Biochemist: The target is a 3-hydroxyacyl-ACP dehydratase from Mucilaginibacter: MKYPEILLFIPQKQPFVMVDELLNADGPDTQTVFTVSAENVFIVNGRFTEGGLMENMAQTAAAGLGYHNSIKNGAISKGFIGSVKNFEVFDLPRIAEKLITDVRIVEKVLNATIISGVVRSNGNLVAQCEMNVYIDQ

The starting nanobody, numbered sequentially rather than by an antibody scheme, is: QVQLVESGGGLVQAGGSLRLSCAASGSITIIYNAGWYRQAPGKQRELVAAILTFGVTVYADSVKGRFTISRDNAKNTVYLQMNSLKPGDTAVYYCNLQAYSGDTVGDYWGQGTQVTVSS

Structural biologist: All structures and binding effects here are model predictions, not experimental findings.

Biochemist: The binder's Asn33, in CDR1, rests against the target's Phe16. Is any binding benefit predicted from N33Y?

Structural biologist: None. It's a large predicted liability, and the binder no longer settles into a reliable pose. A tyrosine ring probably needs more room than there is beside Phe16.

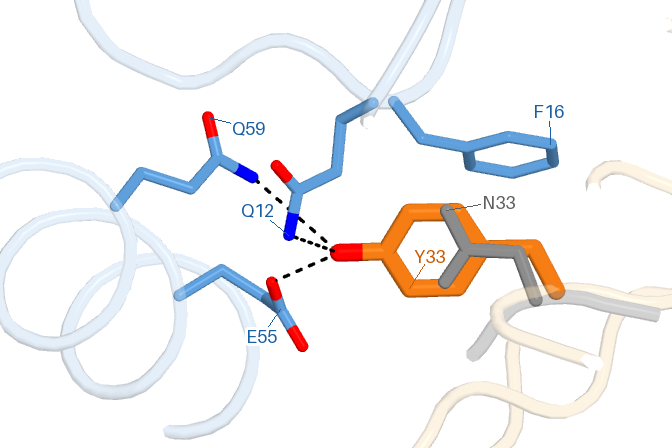
N33Y near the target's Gln12, Phe16 and Glu55, with the old side chain gray, the new one orange and target residues blue. Throughout, dashed lines are the polar contacts of just the one model drawn; only those that persist from model to model count as bonds in the text.

Biochemist: Next door, Tyr32 lies against the target's Pro11 and Gln12. Does Y32R retain, exceed or fall short of the working design's predicted binding?

Structural biologist: It falls far short, and its placement is uncertain. Aromatic rings stack well on proline, and a flexible, charged arginine is probably a poor substitute.

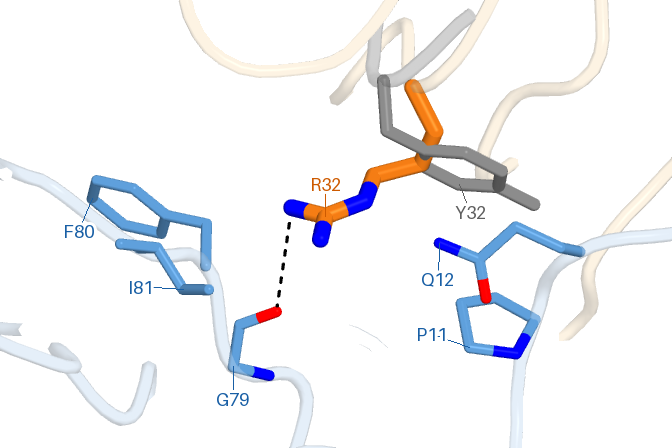
Y32R with the target's Pro11, Gln12 and Phe80.

Biochemist: In CDR2, Leu52 touches the target's Phe16, Phe42 and Glu55. Does the L52P variant bind more tightly in the model?

Structural biologist: No, predicted binding is much weaker. Proline keeps both phenylalanines but loses Glu55, while the binder's Thr53 gains a hydrogen bond to the target's Gln12. The short, rigid ring may fill the space poorly and distort the loop.

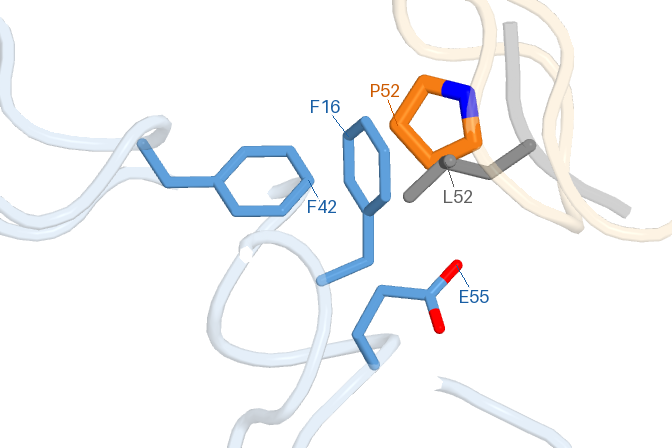
L52P with the target's Phe16, Phe42 and Glu55.

Biochemist: Is any benefit expected from L52D, replacing that same leucine between the phenylalanines and Glu55?

Structural biologist: None. It's a severe predicted liability, with no dependable pose. Aspartate would put a negative charge against greasy rings and near another acid, both likely costly.

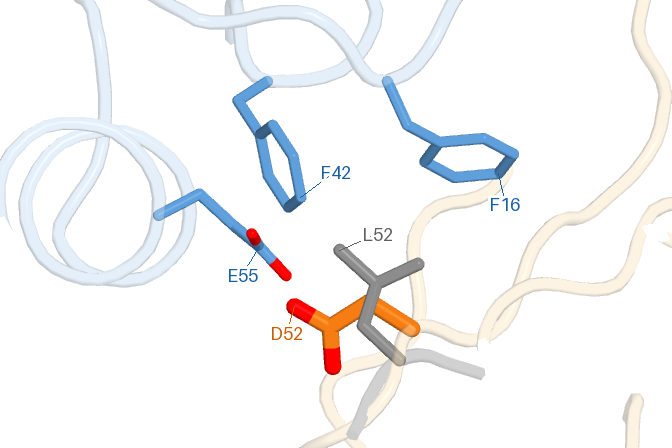
L52D with the target's Phe16, Phe42 and Glu55.

Biochemist: Gln98, in CDR3, touches the target's Lys13 and hydrogen-bonds to its backbone. How does Q98W compare with the working design?

Structural biologist: It falls far short in predicted binding, and the model can't place it with confidence. The bulky indole probably cannot reproduce the glutamine's backbone bond.

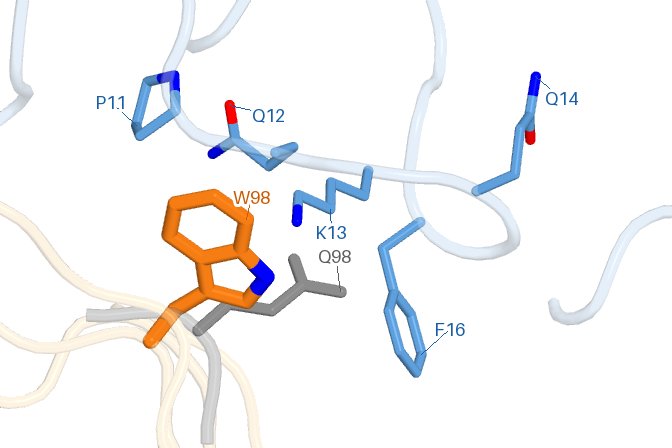
Q98W with the target's Gln12, Lys13 and Phe16.

Biochemist: Back to Asn33, against the target's Phe16. Is the N33Q design predicted to bind more tightly?

Structural biologist: No, much more weakly. Glutamine still touches Phe16, so the contacts don't explain the drop. Together with the tyrosine result, it suggests little tolerance for anything longer than asparagine.

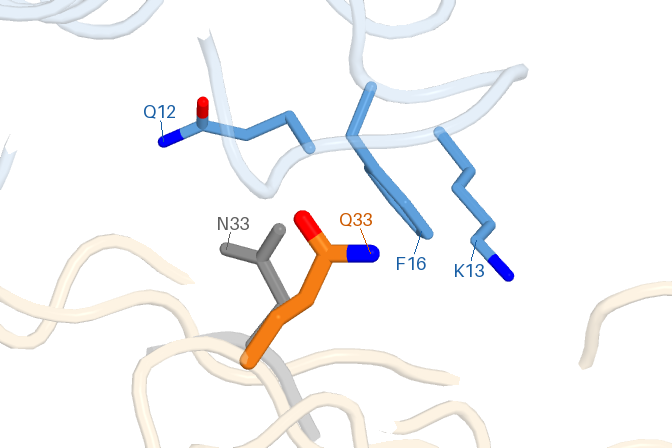
N33Q with the target's Gln12, Lys13 and Phe16.

Biochemist: Ala50, in CDR2, also meets the target's Phe16. Does A50S bring any benefit?

Structural biologist: None. Predicted binding suffers badly, and no trustworthy pose emerges. The mutation adds only a hydroxyl, but burying one against an aromatic ring without a bonding partner may be expensive.

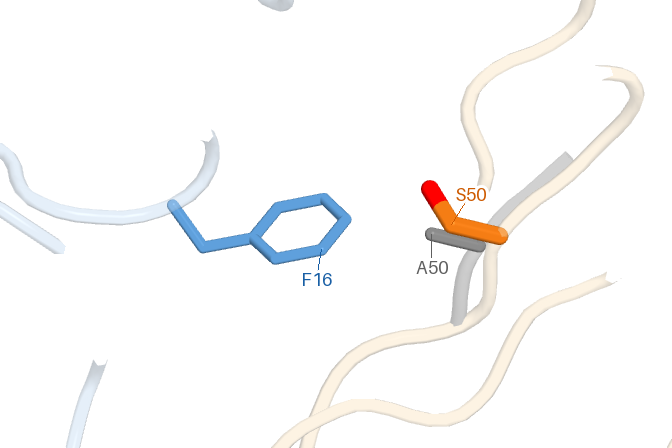
A50S with the target's Phe16.

Biochemist: The binder's Phe54, in CDR2, contacts the target's Met54, Ala58, Ile81, Ser83 and Val84. Does F54A retain, exceed or fall short of the working design's predicted binding?

Structural biologist: It retains it, though the working design stays unchanged. Alanine keeps Met54, and its backbone hydrogen-bonds to the target's Glu55, while the binder's Ile30 loses the target's Phe80. The new bond may offset the lost packing, or the ring may contribute less than it appears to.

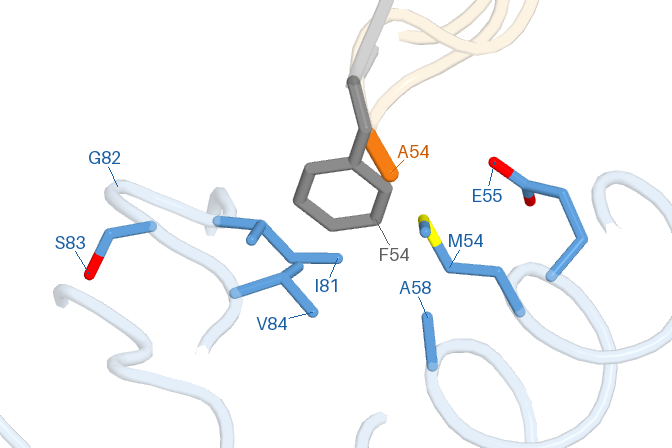
F54A with the target's Met54, Glu55, Ala58 and Val84.

Biochemist: Q98F replaces the glutamine bonded to the target's Lys13 backbone. Is binding tighter in the model?

Structural biologist: No, it's predicted to be far weaker, with the pose left in doubt. Phenylalanine's side chain cannot make that hydrogen bond, which again points to its importance.

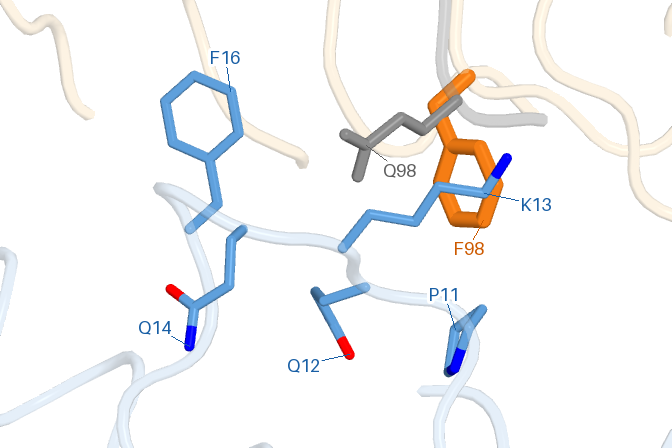
Q98F with the target's Gln12, Lys13 and Phe16.

Biochemist: Any predicted benefit from L52H, where leucine meets the target's Phe16, Phe42 and Glu55?

Structural biologist: None. It's a major liability in the prediction, and no convincing arrangement appears. Histidine is flat and polar, whereas this spot seems to need leucine's shape and greasiness.

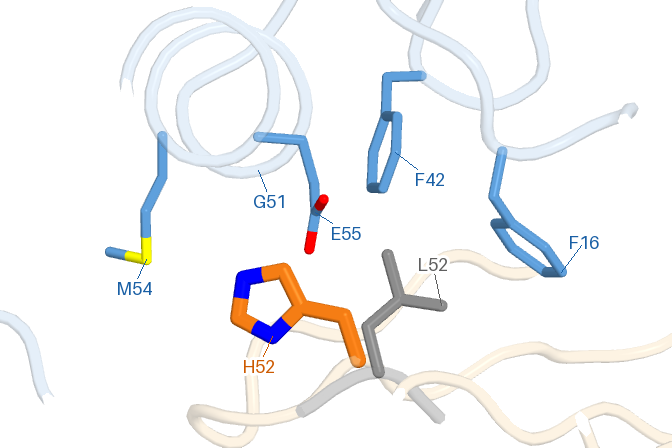
L52H with the target's Phe16, Phe42 and Glu55.

Biochemist: F54W enlarges the ring lying on the target's Met54, Ala58, Ile81, Ser83 and Val84. Where does it stand against the working design?

Structural biologist: It retains about the same predicted binding and isn't carried forward. Tryptophan keeps Ala58, Ser83 and Val84, and trades Met54 and Ile81 for the target's Met131. With alanine also tolerated, size alone seems to matter little here.

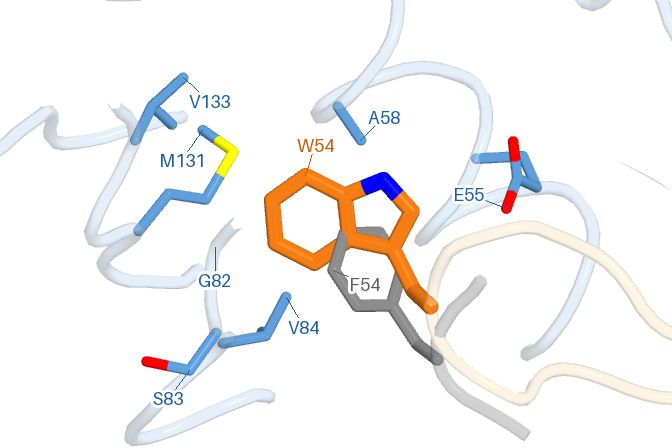
F54W with the target's Ala58, Ser83, Val84 and Met131.

Biochemist: A50R replaces the methyl group facing the target's Phe16. Is that variant expected to bind more tightly?

Structural biologist: No, far more weakly, and the model finds no firm way to seat it. A long, charged side chain probably can't fit where even serine is poorly tolerated.

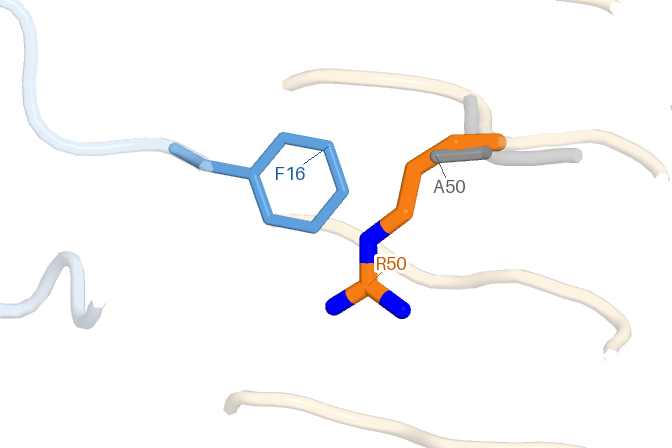
A50R with the target's Phe16.

Biochemist: Asp103, in CDR3, makes no steady contact with the target. Any binding benefit from D103E?

Structural biologist: Yes, a predicted benefit, and this becomes the working design. Glutamate just brushes the target's Ile76 and Lys78. Its extra methylene plausibly brings the negative charge within reach of the lysine, though so light a contact makes that explanation tentative.

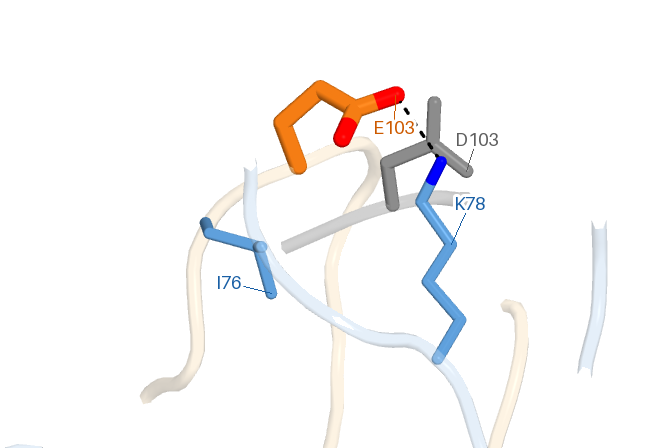
D103E with the target's Ile76 and Lys78.

Biochemist: Its neighbor Thr104 has no lasting target contact. Does T104V retain, exceed or fall short of the predicted binding of the working design, now carrying D103E?

Structural biologist: It retains it, and threonine stays. Valine doesn't engage the target either, so swapping a hydroxyl for a methyl probably changes little at the interface.

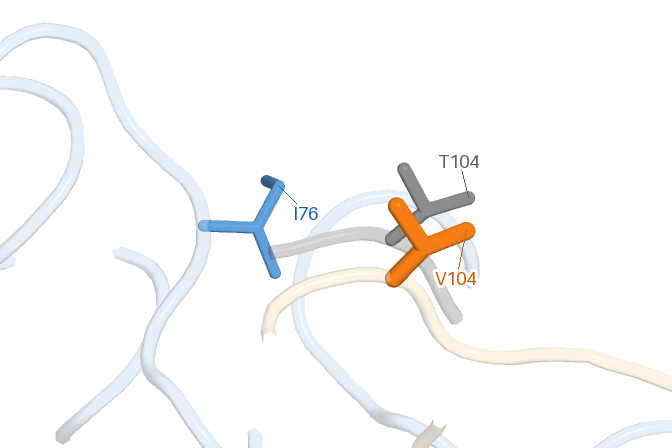
T104V with the target's Ile76.

Biochemist: Val56, in CDR2, sits against the target's Phe42 and Gly51. Does the V56Y variant bind more tightly than the working design?

Structural biologist: Yes, it's predicted to bind more tightly, so V56Y joins D103E in the working design. Tyrosine keeps both contacts and reaches the target's Glu50 and Met54. Glycine's lack of a side chain likely leaves room for the ring to cover more of this helix. The gain comes despite the binder's Tyr32 losing a hydrogen bond to the target's Gly79 backbone.

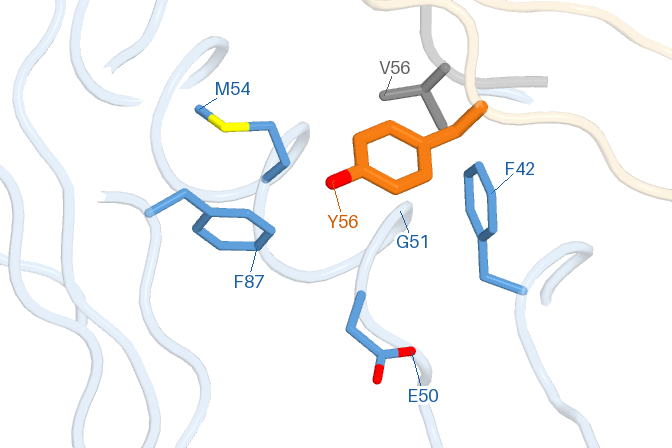
V56Y with the target's Phe42, Glu50, Gly51 and Met54.

Biochemist: In this design, Gln98 bonds to the target's Lys13 backbone and touches Phe16. Is any benefit predicted from Q98I?

Structural biologist: None. It's a large predicted liability. Isoleucine touches Lys13 but loses the hydrogen bond and Phe16. As with the aromatic replacements, hydrophobic bulk seems unable to stand in for the amide.

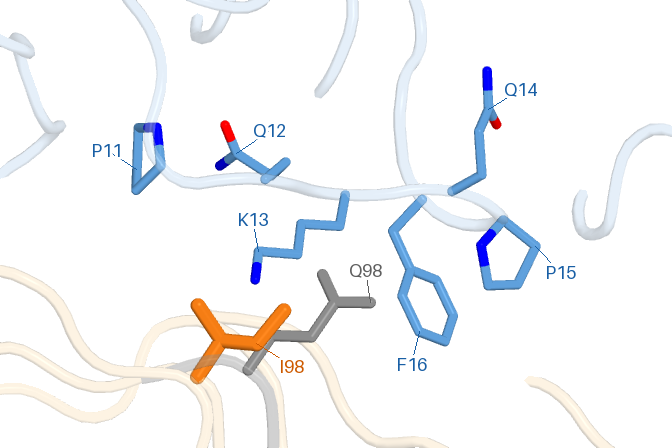
Q98I with the target's Lys13 and Phe16.

Biochemist: The binder's Phe54 now rests on the target's Met54, Ala58 and Val84. Does F54Y retain, exceed or fall short of the working design's predicted binding?

Structural biologist: It falls far short. Tyrosine keeps those contacts, adds the target's Ile81 and Ser83, and hydrogen-bonds to the Ile81 backbone, but the binder's Tyr56 loses the target's Phe42. Anchoring the hydroxyl may pull CDR2 out of position. Alanine and tryptophan were tolerated before Tyr56 was present, so the surroundings could matter too.

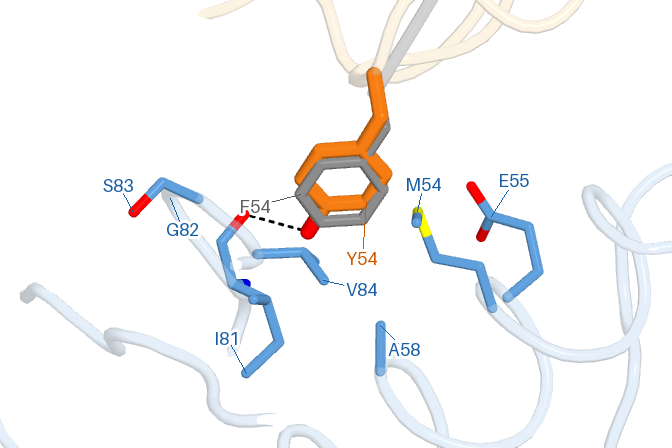
F54Y with the target's Met54, Ala58, Ile81 and Val84.

Biochemist: Which design comes out best overall?

Structural biologist: The one carrying D103E and V56Y, predicted to bind better than the start, with a confidently modelled interface: QVQLVESGGGLVQAGGSLRLSCAASGSITIIYNAGWYRQAPGKQRELVAAILTFGYTVYADSVKGRFTISRDNAKNTVYLQMNSLKPGDTAVYYCNLQAYSGETVGDYWGQGTQVTVSS

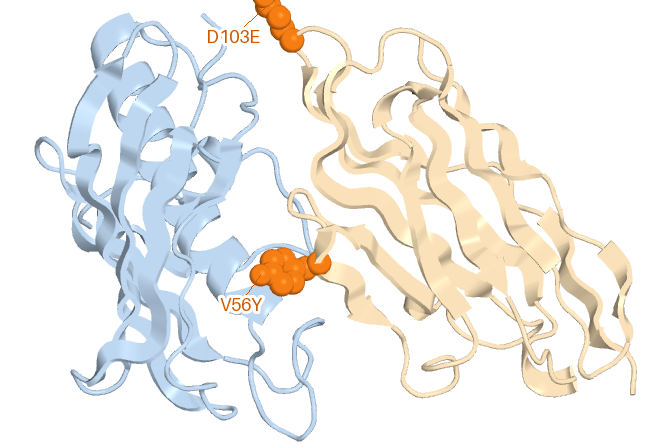
The final complex, with the target pale blue, the binder pale orange and the side chains that differ from the start as orange spheres.

Biochemist: So what does this target want from a binder?

Structural biologist: The predictions favor a close fit around its Phe16 and Phe42. That means a compact asparagine at binder position 33, a small nonpolar alanine at 50 and a hydrophobic leucine at 52. The binder's Leu47 and Val58 also pack on this patch, though neither is varied here. Along the neighboring target loop, the predictions favor aromatic Tyr32 against Pro11 and the amide of Gln98 bonded to the Lys13 backbone.

The predicted gains lie around that core: tyrosine at 56 spreads over the target's helix, and glutamate at 103 forms a salt bridge with the target's Lys78 in the final model. Position 104 tolerates valine, and 54 tolerates alanine or tryptophan, though tyrosine there fares badly alongside Tyr56. The predictions argue against extra length at 33, polarity or bulk at 50, proline or polar residues at 52, arginine at 32 and hydrophobic replacements at 98.